# Mutating a nanobody against a DUF5348 domain-containing protein

The target is the DUF5348 domain-containing protein from Virgibacillus siamensis.

Target sequence: MTEGVMTYEYDRDAWVVEINGYQYTLFCGESFELIVGQRNIPSRLELGENWYIVMEGNVPFDLRISNVYHIYI

Starting nanobody, numbered sequentially rather than by an antibody scheme: QVQLQESGGGLVQAGGSLRLSCAASGISLSGNSIAWYRQTPGKQRERIAIILQDGRIYYVDSVKGRFTISRDDAKNTMYLQMNSLIPEDTAVYYCNLRVRRSFDTDFFWGRGTQVTVSS

Co-folded model of the target and the binder:
């Protein structure tokens, strides 16, 4: 697993991860760990009316398309 | 070669209806996520309807109750039924297909079809 930076790409309506200079487009339903401080939180990317993740314990969290998220994938 | 081709667009009076079709070739719609987007000049493309891979369906508030997305996997075609049209629905409409790969997601877009709603 590798640390990456997840950003929203408007032209594709998708979340893209940059890892070691390569870019990957996440699939709806893709699993990763959200990095928050010193914690890695198991999460899954989902799409409803808006993009969101389902964190460990079935906890939904709406993503902000202007934010950058750090993940382990 | 994968192609998505929209049809059914055109000029319609306010209050009218249109049915957009999007035929896929070179790839199957079955088991994949399908969506309709629209775009007006100078604005970002907006996702207005989607059927997710697991079958869940979502609409943006501005079209809820008026538009219906559907699919016919036997014909490899997706549809957008547009009822109670208003001038604000005037836009280029694009169909979209998302296909999961091992390390990435493939996106396929139609070329777009113009819908113009006159008052």
């Amino acid at each position: 697993m590798t640390e990456g930076v997840m950003t929203y790409e408007y032209d594709r309506d998708a979340w893209v991860v940059e890892i070691n200079g390569y870019q990957y487009t996440l699939f709806c339903g893709e699993s990763f760990e959200l990095i928050v401080g010193q914690r890695n939180i198991p999460s899954r990317l989902e799409l409803g009316e808006n993009w969101y993740i389902v964190m460990e314990g079935n906890v939904p969290f709406d993503l902000r398309i202007s934010n950058v998220y750090h993940i382990y994938i | 070669q994968v192609q998505l081709q929209e049809s059914g667009g055109g000029l319609v009076q306010a209050g009218g209806s249109l049915r957009l079709s999007c035929a896929a070739s070179g790839i199957s719609l079955s088991g994949n996520s399908i969506a309709w987007y629209r775009q007006t000049p100078g604005k970002q493309r907006e996702r207005i309807a989607i059927i997710l891979q697991d079958g869940r369906i979502y609409y943006v508030d501005s079209v809820k109750g008026r538009f219906t997305i559907s699919r016919d996997d036997a014909k490899n075609t997706m549809y957008l039924q547009m009822n109670s049209l208003i001038p604000e629905d005037t836009a280029v409409y694009y169909c979209n297909l998302r296909v999961r790969r091992s390390f990435d997601t493939d996106f396929f877009w139609g070329r777009g079809t113009q819908v113009t709603v006159s008052s």

Every structure and every verdict on binding here comes from prediction, not measurement.

## Candidate 1: R56G and T105L

R56G with T105L is disfavored by the calculation, so the starting design remains the reference, the best design so far. In the binder's CDR2 loop, glycine gives up R56's salt bridge to target E46. In CDR3, leucine still rests against target T25 and F27, but lacks threonine's hydroxyl and loses the hydrogen bond to the T25 backbone. Either loss could contribute.

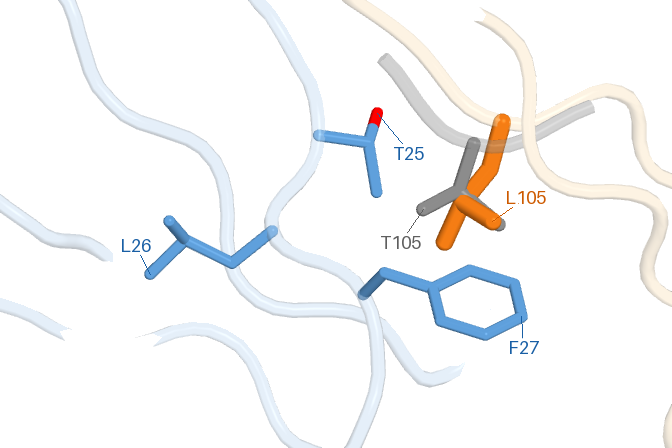
T105L beside target T25, L26 and F27, with the old side chain gray, the new one orange and target residues blue. Here and below, any dashes link polar atoms that lie close in one sampled model; some don't hold up in repeat predictions, and the text doesn't count them.

## Candidate 2: R100T and F103Y

The CDR3 pair R100T and F103Y is disfavored. Position 100 still meets target F27, and position 103 still only grazes target Y24. However, binder T105 loses its hydrogen bond to the target T25 backbone, suggesting an indirect effect on the loop.

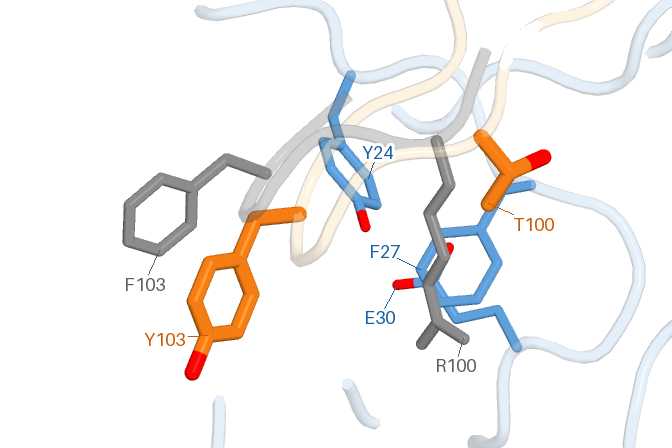
R100T and F103Y with target Y24, F27 and E30.

## Candidate 3: D104E

D104E lengthens a CDR3 side chain by one carbon, and the calculation disfavors it. Aspartate hydrogen-bonds to the backbone and side chain of target T25, whereas glutamate merely brushes Q23 and Y24. Binder T105 also loses its bond to that backbone. Since the charge is unchanged, geometry is the likelier cause.

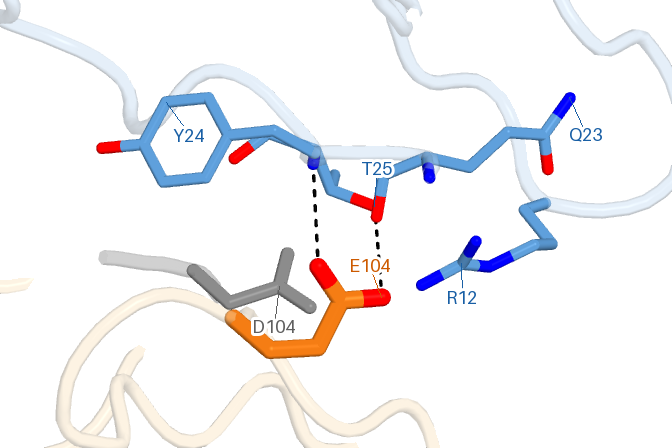
D104E with target R12, Q23, Y24 and T25.

## Candidate 4: D104S

D104S, a smaller and neutral replacement, is also disfavored. The nanobody cannot be placed reliably, so serine's contacts are unknown. Together with the glutamate result, this suggests that aspartate's particular reach and carboxylate suit target T25.

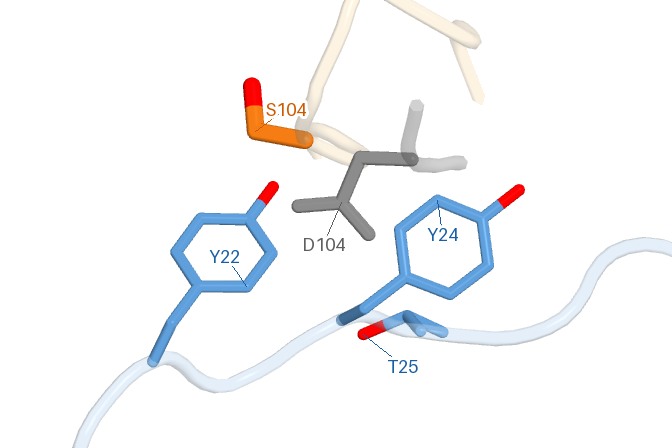
D104S near target Y22, Y24 and T25.

## Candidate 5: S102G and F107Q

S102G with F107Q is favored by the calculation, and both CDR3 mutations enter the reference. Binder F107 lay against target R12, A14 and T25; glutamine stays against R12 and hydrogen-bonds to its backbone. Framework R45 gains a bond to the target D11 backbone, while binder D104 loses its bond to the T25 side chain.

An amide may suit this polar stretch better than a ring. Position 102 makes no lasting contact either way, but glycine's flexibility could also contribute.

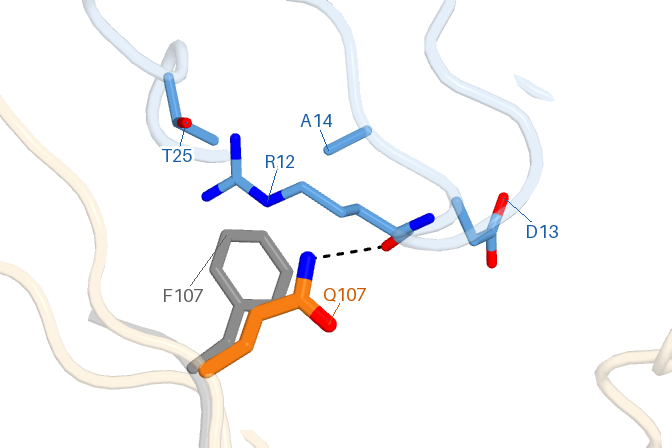
F107Q with target R12, D13, A14 and T25.

## Candidate 6: R98K and R100Q

Combining R98K and R100Q in CDR3 gives a disfavored candidate. Binder R98 forms a salt bridge with target D13 and hydrogen-bonds to the backbone of R12 and D13. Lysine keeps the charge but only skims target R12 and F27, while Q100 preserves the F27 contact. Arginine's broad, hydrogen-bonding guanidinium group is probably missed at 98, though neither mutation is isolated.

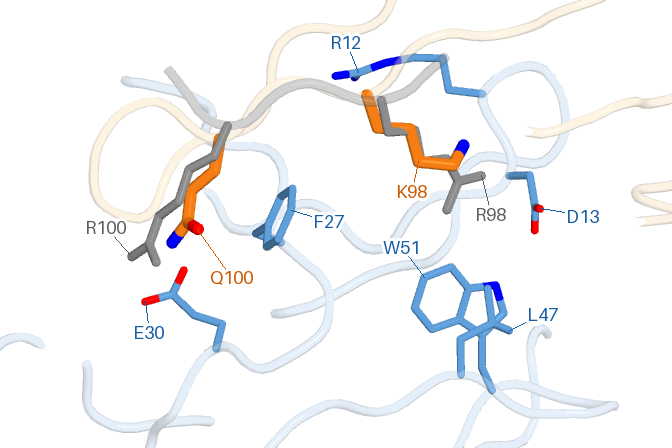
R98K and R100Q among target R12, D13, F27 and W51.

## Candidate 7: Y58S and T105L

For Y58S with T105L, the calculation again disfavors the change. In CDR2, serine keeps tyrosine's contact with target G48 and adds a bond to the E49 backbone. Binder L105 touches target T25 and F27, but trades threonine's bonds with the T25 backbone for one from its own backbone to R12. The new bonds apparently fail to compensate.

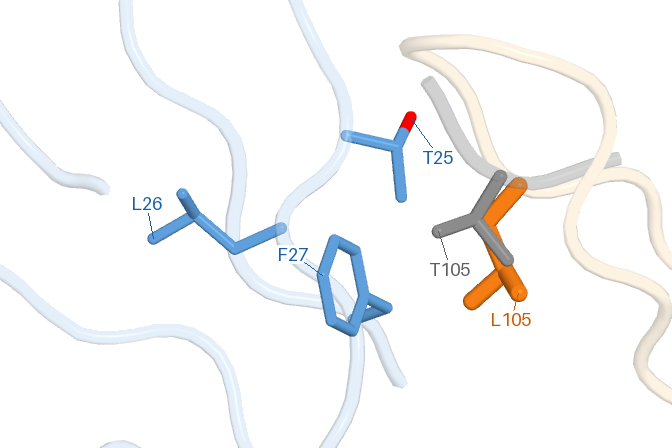
T105L beside target T25, L26 and F27.

## Candidate 8: R98G and D104E

R98G with D104E is strongly disfavored. No dependable binding arrangement emerges. Glycine removes the side chain that held target D13, plausibly compounding the cost of glutamate near target T25, which was already disfavored alone.

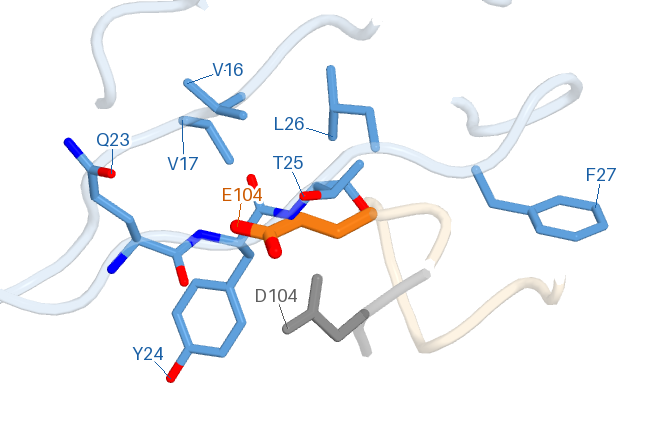
D104E, with the variant laid onto the earlier design's pose, near target Q23, Y24 and T25.

## Candidate 9: Y58D and Y59H

The CDR2 mutations Y58D and Y59H are heavily disfavored. In the reference, Y58 lies against target G48 and Y59 grazes target E49. The candidate's placement is uncertain, so repulsion between the new aspartate and E49 is only a possibility, as is a cost from lost aromatic packing.

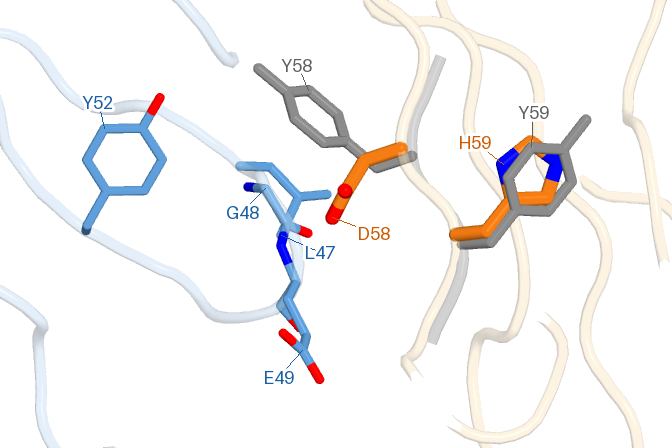
Y58D and Y59H with target L47, G48, E49 and Y52.

## Candidate 10: Q53E and R98G

Q53E with R98G is disfavored by a wide margin. The modelled complex is too uncertain to interpret. Binder Q53, in CDR2, has no stable contact in the reference, so suspicion falls mainly on losing R98's hold on target D13, although the added negative charge may matter too.

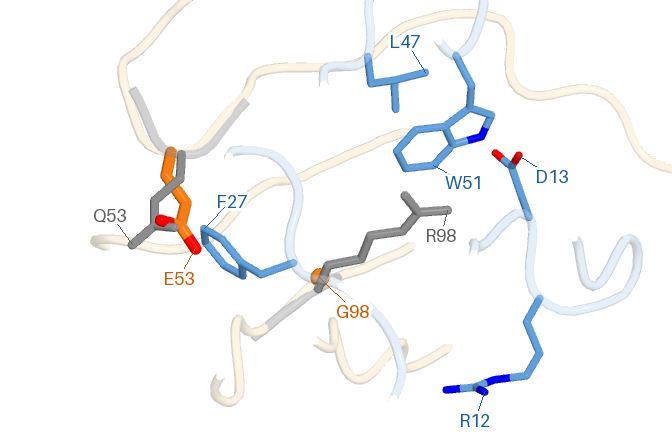
R98G and Q53E, with the variant laid onto the earlier design's pose, near target R12, D13, F27 and W51.

## Candidate 11: S33F

S33F, in CDR1, is favored by the calculation and joins the reference. Serine made no consistent contact, whereas phenylalanine reaches target L47, which binder L52 now leaves. Binder Q53 also gains a hydrogen bond to the target C28 backbone. This single mutation earns the credit, probably because a large nonpolar ring covers leucine well.

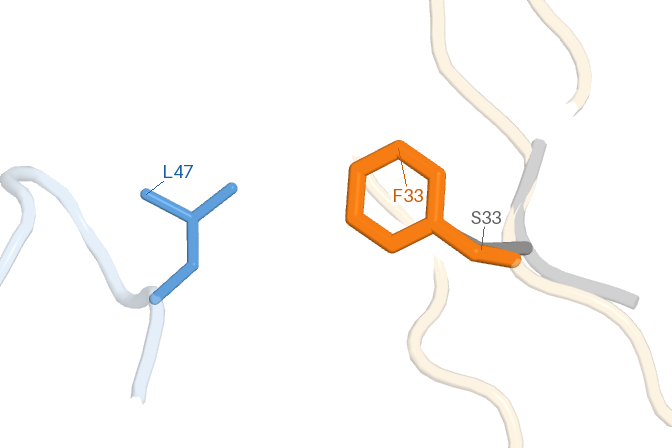
S33F beside target L47.

## Candidate 12: R56L and R100L

R56L with R100L comes out about level, leaving the reference unchanged. Binder R56 and R100 lose their salt bridges to target E46 and E30 respectively, and position 100 moves from target F27 to C28. The nanobody shifts, gaining contacts with target C28, G48 and E49 while binder Q53 lets go. These gains may offset the losses, and neither salt bridge appears essential.

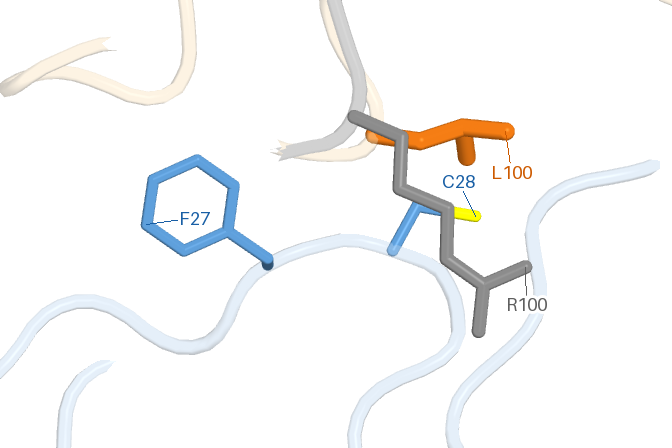
R100L near target F27 and C28, with the old binder laid onto the new pose.

## Candidate 13: R98K and Q107E

With R98K and Q107E together, the calculation strongly disfavors the candidate. Its contacts cannot be assigned with confidence. Both original residues hydrogen-bond to the target R12 backbone. Lysine offers fewer bonding directions than arginine, and charged glutamate lacks glutamine's hydrogen-bond donor, so both changes could undermine the same site.

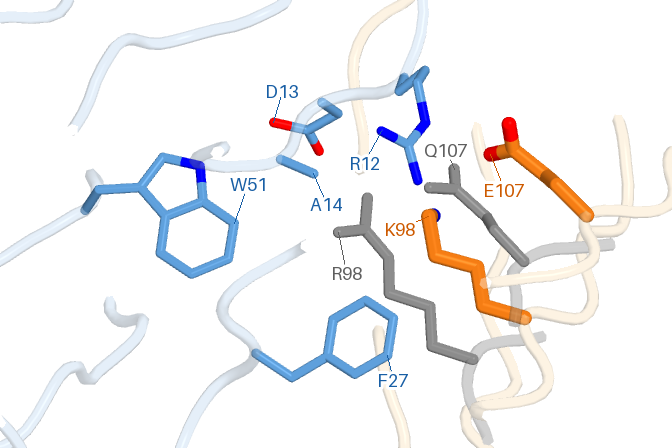
R98K and Q107E with target R12, D13, A14 and F27.

## Candidate 14: D104G

D104G alone is strongly disfavored. Aspartate rested on target Y24 and bonded to the T25 backbone; glycine only brushes F27. Contacts rearrange elsewhere, with some packing gained but binder R45 losing its bond to target D11. Aspartate may therefore help position the nanobody beyond its own neighborhood.

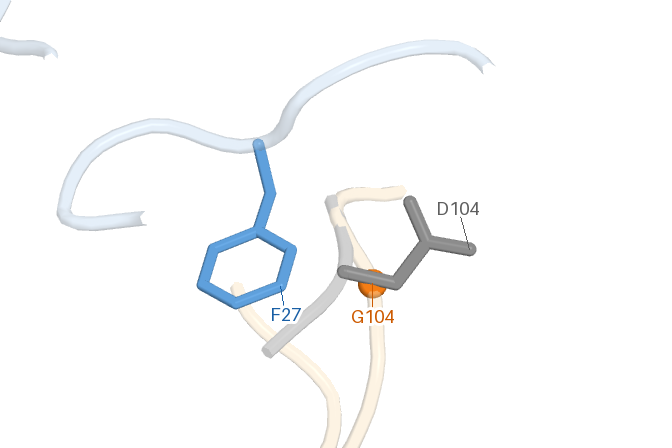
D104G near target F27, with the old binder laid onto the new pose.

## Candidate 15: F33A and D104G

F33A with D104G is likewise heavily disfavored. Alanine no longer reaches target L47, and glycine again forfeits the bond to the target T25 backbone. Binder F103 finds new packing on target I19, Y24 and I73, which does not rescue the candidate.

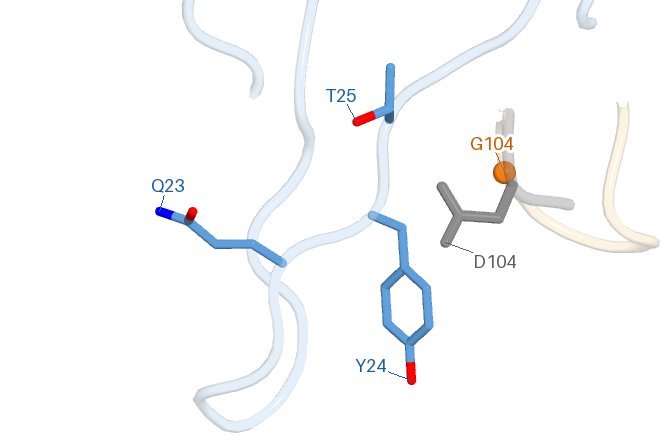
D104G with target Q23, Y24 and T25.

## Candidate 16: F103G and T105N

F103G with T105N is favored, and this pair is carried into the reference. Local contacts do not explain why: position 103 is peripheral before and after, and asparagine abandons threonine's bonds and packing with target T25 and F27.

Instead, the nanobody shifts. Binder F33, L52 and Y58 gain contacts with target C28, G48 and E49 respectively, while binder R47 leaves target L47 and binder Q53 leaves target F27 and C28. The altered loop may permit a better overall fit, although similar changes brought candidate 12 no advantage.

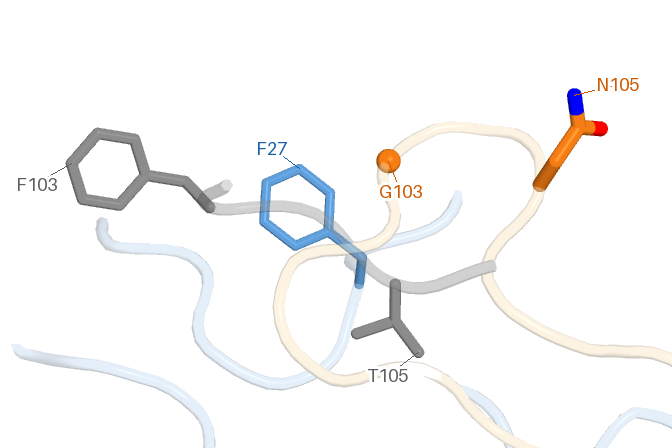
T105N and F103G near target F27, with the old binder laid onto the new pose.

## Candidate 17: Y58F and R98I

Y58F with R98I is strongly disfavored by the calculation. No reliable placement is found. Binder R98 now lies against target L47 and W51 besides bonding to D13; isoleucine might supply packing, but no charge or side-chain hydrogen bonds. Removing Y58's hydroxyl near target E49 seems milder, though it is not tested alone.

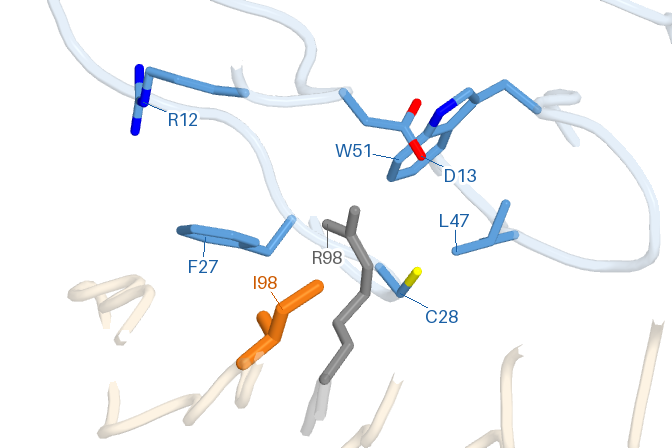
R98I among target R12, D13, L47 and W51.

## Candidate 18: I34V

I34V is neither favored nor disfavored, so the reference keeps isoleucine. Neither side chain at this CDR1 position steadily touches the target. Binder R101 gains a contact with target F27, without evident benefit.

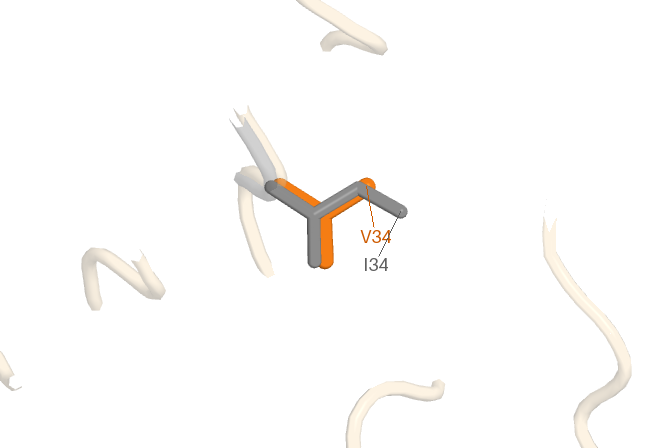
I34V, with no target residue close enough to be drawn.

## The final design

Candidate 16 is the best overall. It carries S33F, S102G, F103G, T105N and F107Q, is strongly favored over the start, and has a confidently predicted interface.

Final sequence: QVQLQESGGGLVQAGGSLRLSCAASGISLSGNFIAWYRQTPGKQRERIAIILQDGRIYYVDSVKGRFTISRDDAKNTMYLQMNSLIPEDTAVYYCNLRVRRGGDNDQFWGRGTQVTVSS

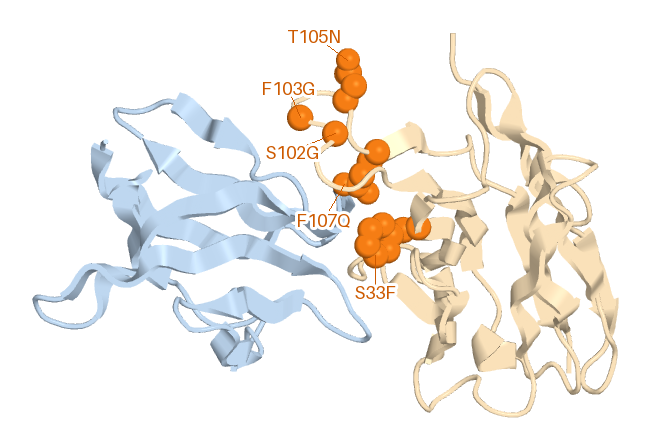
The final complex, with the target pale blue, the binder pale orange and side chains that differ from the start as orange spheres.

## What this target wants from a binder

The predictions favor a polar network around target D11, R12 and D13. Binder R47 and R98 form salt bridges with D13, binder Y37 hydrogen-bonds to it, and binder R45 and Q107 bond to the neighboring backbone. Every candidate replacing R98 is disfavored, even with lysine, although each carries a second mutation. The framework contacts are never tested by mutation.

Nearby, the predictions favor nonpolar coverage, most clearly from an aromatic ring at binder position 33 against target L47 and C28. Binder I50, L52 and Y58 extend this packing along target L47 to E49.

In CDR3, glycines at 102 and 103 are favored alongside N105 and Q107, though their separate effects are unknown. In this arrangement, binder R100 pairs with target E46, and binder R101 bonds to the backbone of target C28 and G29.

The predictions argue against replacing binder R98 or D104, although aspartate is tested only before the final shift, after which it is no longer a main contact. More tentatively, they discourage small or acidic residues at binder position 58 and leucine at 105. Preserving charge alone is no safeguard when a side chain's reach and hydrogen-bond geometry change.